# Minibinder substitutions against a DUF2577 domain-containing protein

Target, a DUF2577 domain-containing protein (possibly one domain of it): MVIVKGLVLTAEGPIPVEKLEVGMLVIDRGHRARKLTKIEKVHLHQTLHFERNKNLVVAGNSVLFTVTGMRSAITLKNVKKAKEGRIQMLLDANKLQDDTMKIKKEEATGYRLFIEGGSDVMVNGYNVTDREVE

Starting minibinder, 68 residues: MRFEVKKAELYEIGGDTYLHVLVEDENGDPYAFLLLQDKDEPGKFSLSVPSDFDADYILDVVYAFLAQ

Here is the predicted structure of the unmutated complex.
Amino acid sequence: MVIVKGLVLTAEGPIPVEKLEVGMLVIDRGHRARKLTKIEKVHLHQTLHFERNKNLVVAGNSVLFTVTGMRSAITLKNVKKAKEGRIQMLLDANKLQDDTMKIKKEEATGYRLFIEGGSDVMVNGYNVTDREVE
Amino acid sequence: MRFEVKKAELYEIGGDTYLHVLVEDENGDPYAFLLLQDKDEPGKFSLSVPSDFDADYILDVVYAFLAQ
């Protein structure tokens, strides 16, 4: 997963993605704390923004956990007629929140996170991954 | 699964206040939970987790830790 902006949930609490360090424990959707093993800066040409979660910015091809499963903005657009990109997001602590995803063509630096034994993180309450599952 | 609470700290996320709780299971594996603080009753928290976890048990363990 590639995060541009947001607070990543760790064992030490929420931490801005740009301040993460290798060896920190990040929290996945299963509540397991897992070791961050590598952080790679990535240049992006497309980002994903949110109408309600305004401080969360991720790579345009990011996958999010929704009430209908793990979905990417690209997959939702391709499979179903987009209704302004609106989806129901499953927040940390299982609180539901309606939001709208907006793809932006822009240049950005993101942080690709590598996690020992895991593939997802919680950022500003949303679950972000690089795996798409139906 | 049995948890020992190692740390609990309040954090504000998106206008809500959460208790961030770090625990370890019987094998020493670390887990973390966010308990939503009730807006009207600050000593009251709520937790929703997958069925793999016992939310009432976790709340009991957390409340016991906070009472120390």
């Amino acid at each position: 997963m590639v995060i541009v902006k947001g607070l990543v949930l760790t064992a030490e609490g929420p931490i801005p993605v740009e301040k993460l360090e290798v060896g920190m424990l990040v929290i996945d959707r299963g509540h397991r704390a897992r070791k961050l093993t590598k952080i790679e800066k990535v240049h992006l040409h497309q980002t994903l923004h949110f109408e309600r979660n305004k401080n969360l910015v991720v790579a345009g091809n990011s996958v999010l956990f929704t009430v209908t499963g793990m979905r990417s903005a690209i997959t939702l657009k391709n499979v179903k007629k987009a209704k302004e990109g609106r989806i129901q997001m499953l927040l940390d602590a299982n609180k539901l929140q309606d939001d709208t995803m907006k793809i932006k063509k822009e240049e950005a630096t993101g942080y690709r996170l590598f996690i020992e034994g895991g593939s997802d993180v919680m950022v500003n309450g949303y679950n972000v991954t690089d795996r798409e599952v139906e | 699964m049995r948890f020992e609470v190692k740390k609990a700290e309040l954090y504000e996320i998106g206008g809500d206040t959460y208790l961030h709780v770090l625990v370890e299971d019987e094998n020493g594996d670390p887990y973390a939970f966010l308990l939503l603080q009730d807006k009207d009753e600050p000593g009251k928290f709520s937790l929703s987790v997958p069925s793999d976890f016992d939310a009432d048990y976790i709340l009991d363990v957390v409340y016991a830790f906070l009472a120390q």

The site had three parts. Binder strands 1 and 2 lay against the target's L9–P14 turn. Strand 3 paired with the backbone of target H31 and A33, beside target I27. On one flank, binder S48 and D16 reached target N94 and K95.

All structures and effects on binding were computed, and none was measured. Each step applied script-chosen substitutions to the incumbent, the best design up to that point.

## The turn and the paired strand

Step 1. Introduced into the starting binder, K7→R/F53→W/L59→K improved predicted binding and was carried forward. R7 kept the salt bridge to target E12 and also packed against it. W53 lay on target H31 as the phenylalanine had, and position 59 stayed off the target. The broader arginine and tryptophan surfaces may have helped, but their effects were not separated.

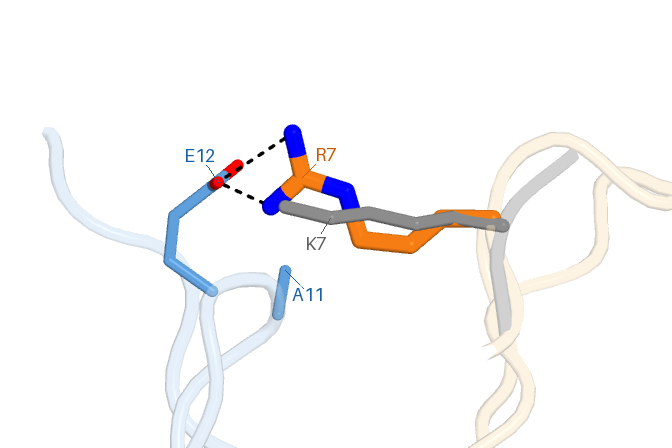
K7→R beside target A11 and E12, with the old side chain gray, the new one orange and target residues blue. Each close-up shows one of several predicted models, with close polar atoms joined by dashes; the text follows the consensus of the predictions, so the two can differ.

Step 2. When G14→N/A32→V was applied, predicted binding rose sharply, giving a new incumbent. V32 retained alanine's backbone hydrogen bonds to target H31 and its packing on target I27. Valine suits strands and may have filled this hydrophobic spot better. N14 only grazed target N53 and N124, though it could have contributed.

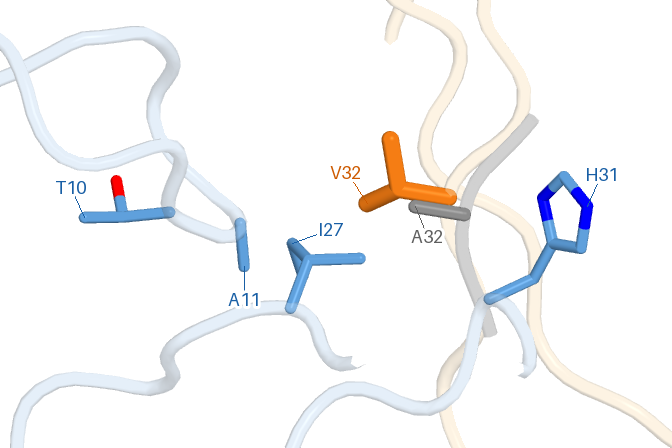
A32→V among target T10, A11, I27 and H31.

## The N94 flank and the turn

Step 3. With R7→F/Y11→M/H20→S/S48→Y, we saw far looser predicted binding. Binder R7, Y11 and H20 had hydrogen-bonded to the backbone of the target's turn, and S48 to target N94. The variant could not be placed reliably, so loss of these bonds was only a plausible cause.

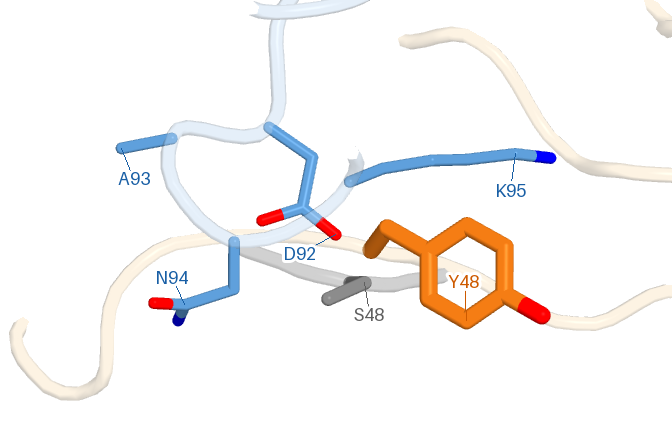
S48→Y near target D92, A93, N94 and K95.

Step 4. Y31→N/S48→V was a large setback for predicted binding. N31 still lay against target H31 and R32, but binder D29 lost its salt bridge to the latter. Lacking serine's hydroxyl, V48 gave up the hydrogen bond to target N94, and the packing there went too. Either the missing ring or the detached loop could have been responsible.

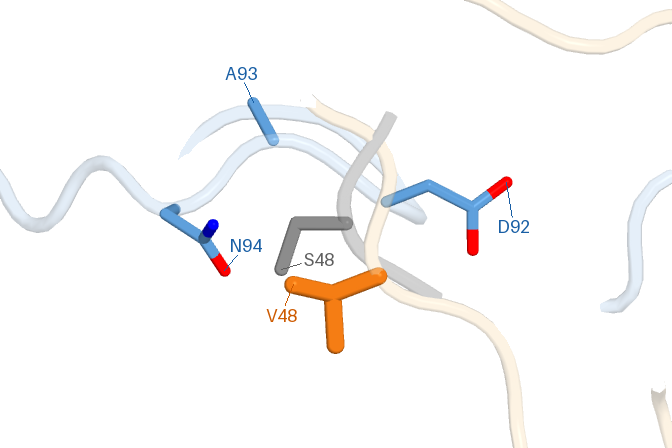
S48→V near target D92, A93 and N94.

Step 5. When Y18→N/H20→L/L22→P/D29→Y was applied, modelled binding fell steeply. L20 still met target G13 but could not replace histidine's hydrogen bond to the target T10 backbone. P22 hardly reached target A11, and N18 and Y29 made no lasting contact. Proline, which has no backbone NH, may also have distorted strand 2.

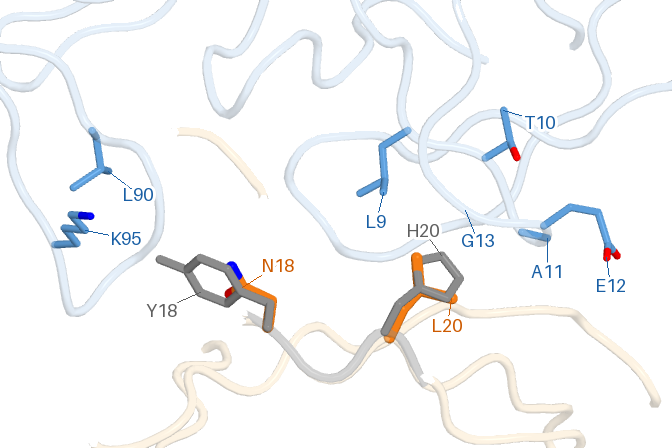
H20→L and Y18→N with target L9–G13, L90 and K95.

Step 6. Y11→V/Y18→I/H20→T/V49→Y gave much looser predicted binding. The shorter side chains at 11, 18 and 20 all lost touch with the target, removing hydrogen bonds to its E12 and T10 backbone. Y49 only skimmed target H31, as valine had. The binder's sheet apparently needed more reach toward the turn.

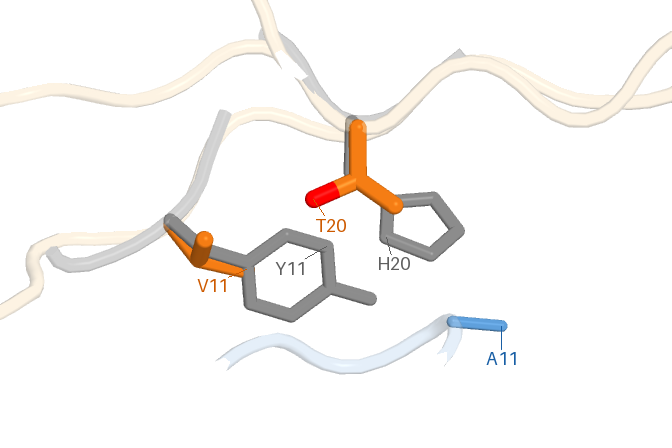
H20→T and Y11→V near target A11, with the old binder laid onto the new pose.

## Around target D92

Step 7. I13→R/P30→L/K44→R/S48→R was an improvement for predicted binding and became the incumbent. Where isoleucine had brushed target N124 and G125, R13 formed a salt bridge with target D92. R48 hydrogen-bonded to the target N94 backbone, L30 kept the backbone pairing with target A33, and R44 stayed clear. Binder Y11 lost its bond to target E12. No single substitution could be credited.

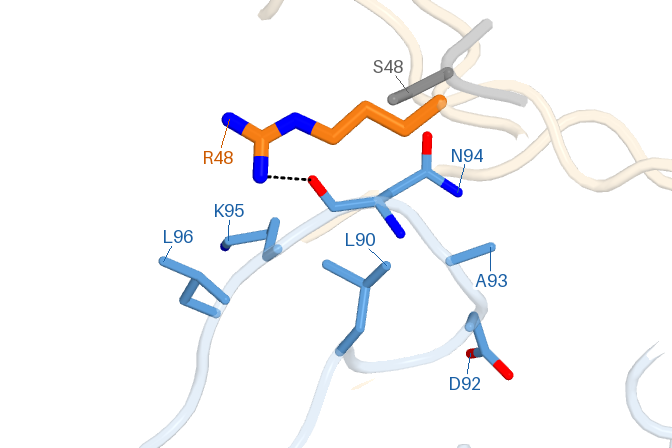
S48→R beside target L90 and D92–L96.

Step 8. With Y11→D/H20→F/L34→R/L47→Y applied, computed binding dropped far below the incumbent's. F20 packed on the turn without histidine's hydrogen bonds to target T10 and G13, and D11 scarcely met target P14. R34 gained a salt bridge to target D92 while binder R13 lost its own, so the extra charge seemed merely to trade one pair for another.

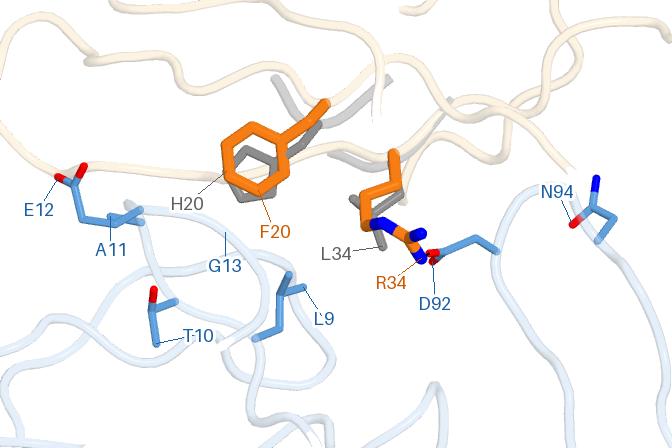
H20→F and L34→R with target L9–G13, D92 and N94.

## The strand edge and the charged rim

Step 9. With R7→Q/Y31→N/L47→A, we saw much weaker predicted binding. Neutral Q7 lost the salt bridge to target E12 and the bond to the target A11 backbone. N31 kept target H31 but left target R32, as did binder D29. Together with step 4, this suggested that the tyrosine helped hold that arginine against the binder.

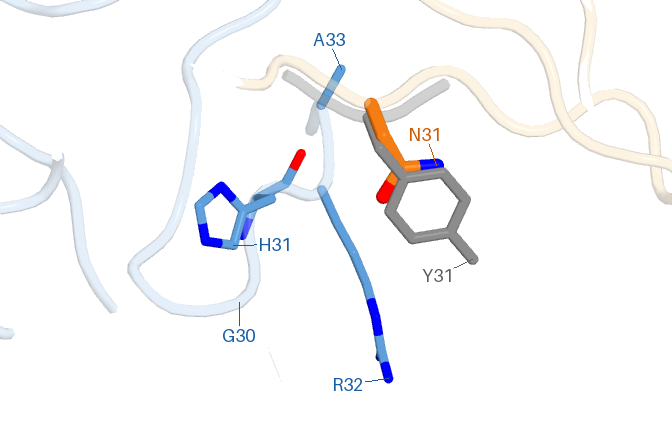
Y31→N against target G30–A33.

Step 10. L30→P/P42→K/L47→S was a major setback for modelled binding. P30 preserved the backbone bond to target A33 and added packing on target L25 and A33. K42 stayed off the target, and S47 grazed its N94. Binder P50 replaced W53 against target H31. These contacts did not explain so large a loss.

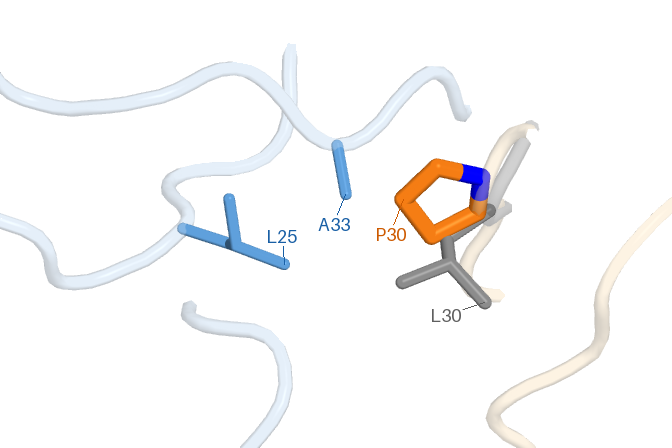
L30→P beside target L25 and A33.

Step 11. When R13→A/D29→A/L36→V was applied, predicted binding stayed about flat, and the incumbent was retained. The salt bridges to target D92 and R32 both vanished, although A29 still packed on the arginine and position 36 remained marginal. Both bridges therefore looked dispensable, as charge pairs exposed to water often are.

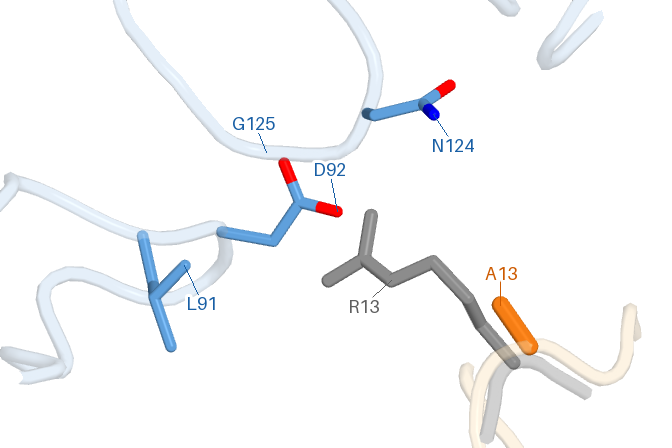
R13→A near target L91, D92, N124 and G125.

Step 12. R7→K/R13→E gave looser predicted binding. K7 kept the salt bridge to target E12 but lacked arginine's packing there and its bond to the target A11 backbone. E13 lost the pairing with target D92. Since step 11 had tolerated that loss, the likelier causes were lysine's reduced contact or repulsion between the two acids.

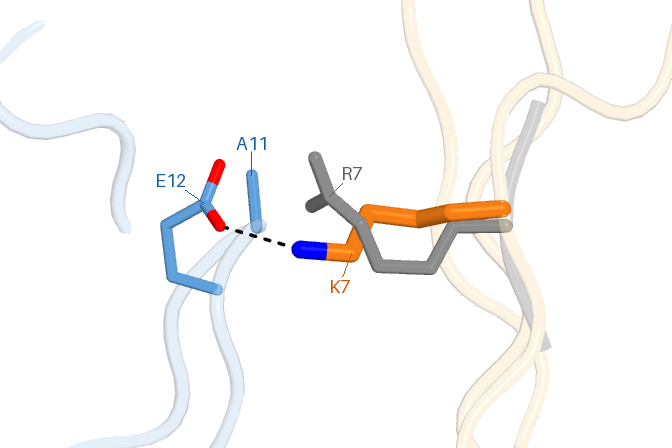
R7→K beside target A11 and E12.

## Binder strand 3

Step 13. R13→M/V32→E was a severe setback for predicted binding. The variant had no dependable placement, so its contacts were unknown. Position 13 had already tolerated losing its charge, which pointed to E32. A carboxylate would be costly to bury where valine had packed on target I27.

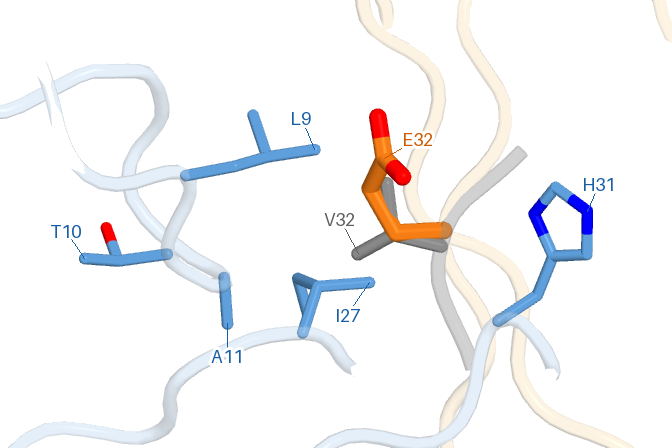
V32→E among target L9, T10, A11, I27 and H31.

Step 14. When Y18→M/L30→F/Y31→V was applied, computed binding went down. F30 added packing on target L25, and position 18 remained peripheral. V31 touched target H31 but no longer target R32, which also parted from binder D29. This again suggested a role for the tyrosine's long, flat side chain.

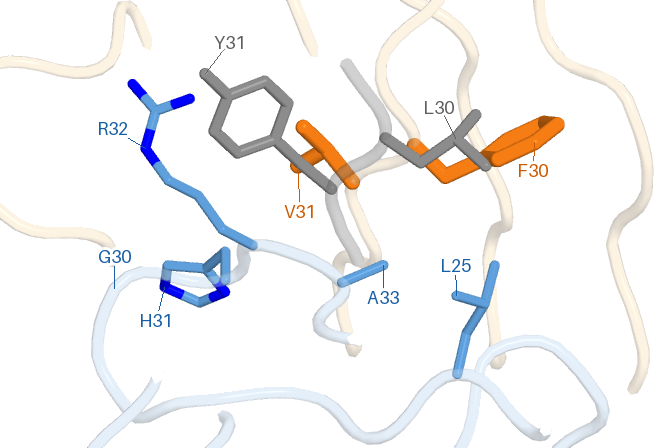
L30→F and Y31→V with target L25 and G30–A33.

Step 15. With R13→Q/D29→Y/V32→F, we saw weaker predicted binding. Q13 and Y29 gave up the bridges that had seemed dispensable. F32 kept the strand pairing and reached beyond target I27 to L9 and A11, while binder H20 lost its hydrogen bonds to the turn. The larger ring may have crowded the histidine out.

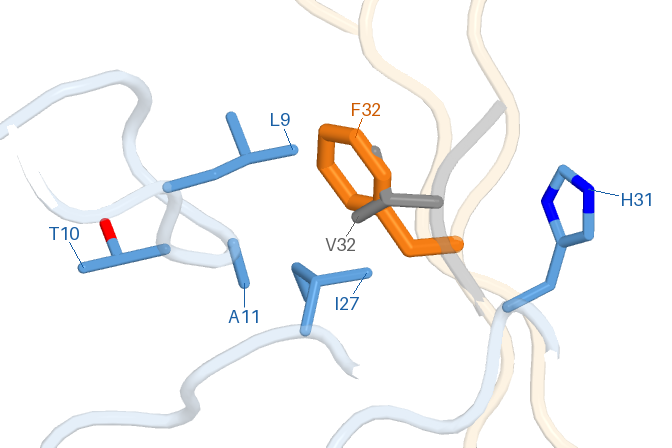
V32→F among target L9, T10, A11, I27 and H31.

## Across the sheet face

Step 16. Y11→M/H20→F/L22→M set predicted binding far back. The new side chains preserved packing on target P14, G13 and A11, but F20 could not hydrogen-bond to the target T10 and G13 backbone. Binder W53 also left target H31. Hydrophobic contact alone appeared insufficient at the turn.

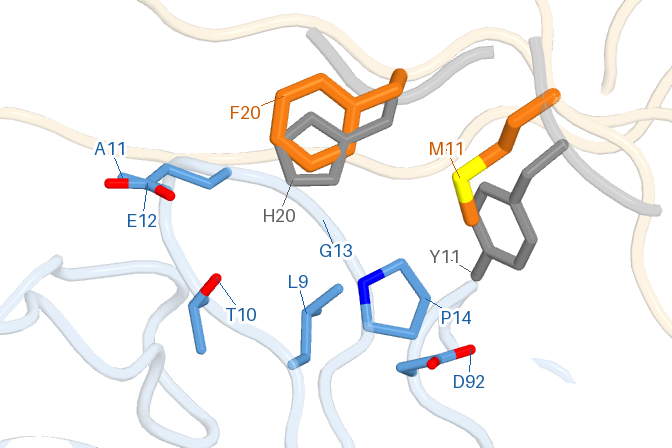
H20→F and Y11→M with target L9–P14 and D92.

Step 17. When R7→F/Y31→H/L34→R/R48→E was applied, modelled binding fell heavily. No trustworthy arrangement of the complex emerged. The substitutions removed the arginines that had engaged target E12 and N94, replaced the tyrosine on target R32 and put a charge beside target L9. Any of these could have contributed.

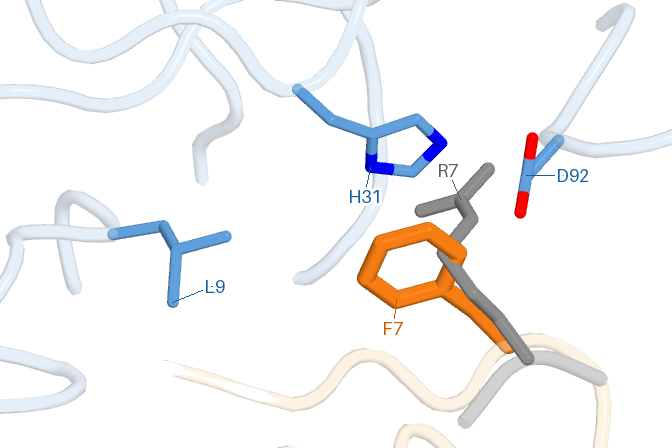
R7→F with target L9, H31 and D92, the old binder laid onto the new pose.

Step 18. R13→D/L22→S/L30→S/S46→M gave far looser predicted binding. S22 traded packing on target A11 for a hydrogen bond to its backbone, while binder R7 lost its own bond there and the binder shifted. S30 still paired with target A33, and D13 and M46 made no steady contact. The new polar bond may have been a poor exchange for leucine's hydrophobic cover.

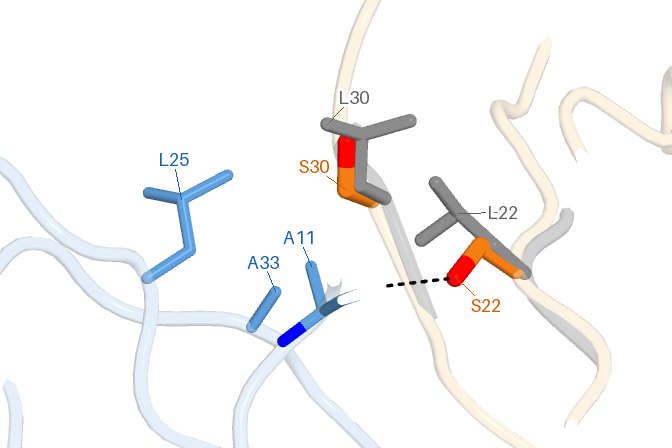
L30→S and L22→S with target A11, L25 and A33.

Step 19. R13→A/D29→Q/F33→H/R48→E was a large setback for computed binding. Binder H33 still packed on target H31, and Q29 switched from target R32 to the A33 backbone. E48 packed on target A93 but lost the bond to the target N94 backbone. Given step 11, suspicion fell mainly on the reversed charge at 48 and the more polar ring at 33.

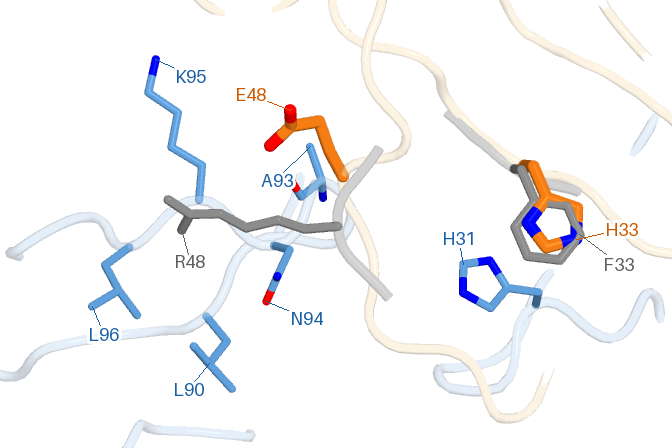
R48→E and F33→H with target H31, L90 and A93–L96.

## The whole interface

The best design was the incumbent from step 7, predicted to bind far better than the start. It carried K7→R/I13→R/G14→N/P30→L/A32→V/K44→R/S48→R/F53→W/L59→K.

Final sequence: MRFEVKRAELYERNGDTYLHVLVEDENGDLYVFLLLQDKDEPGRFSLRVPSDWDADYIKDVVYAFLAQ

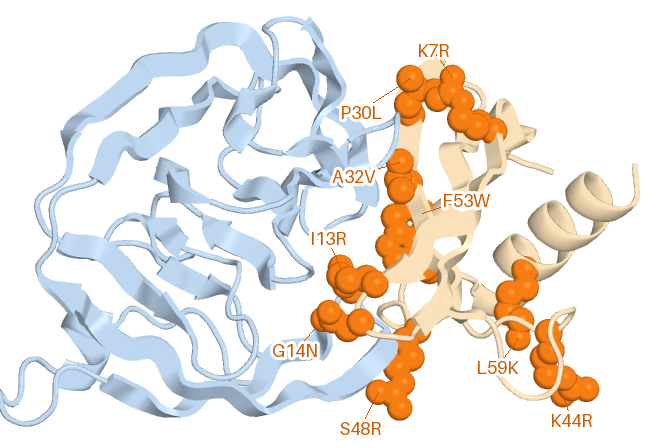
The final complex, with the target pale blue, the binder pale orange and side chains that differ from the start as orange spheres.

Because substitutions always came in groups, the preferences at single positions remained inferences. The predictions favored a binder strand paired with the backbone of target H31 and A33, with a compact hydrophobic residue, V32, against target I27. Binder Y31 covered target H31 and R32, and the aromatic F33 and W53 also met that histidine.

At the target's turn, the predictions favored side chains that both packed and hydrogen-bonded to backbone, namely binder H20 and R7, supported by the bulk of Y11 and L22. They also favored keeping binder L34 on target L9 and a hydrogen-bonding arginine or serine at 48, facing target N94. The salt bridges from binder positions 13 and 29 seemed optional.

The binder changes to avoid, on these predictions, were a charge or large ring at 32, replacement of H20 or Y31, shorter side chains facing the turn, proline in strand 2, arginine at 34, and acids at 13 or 48.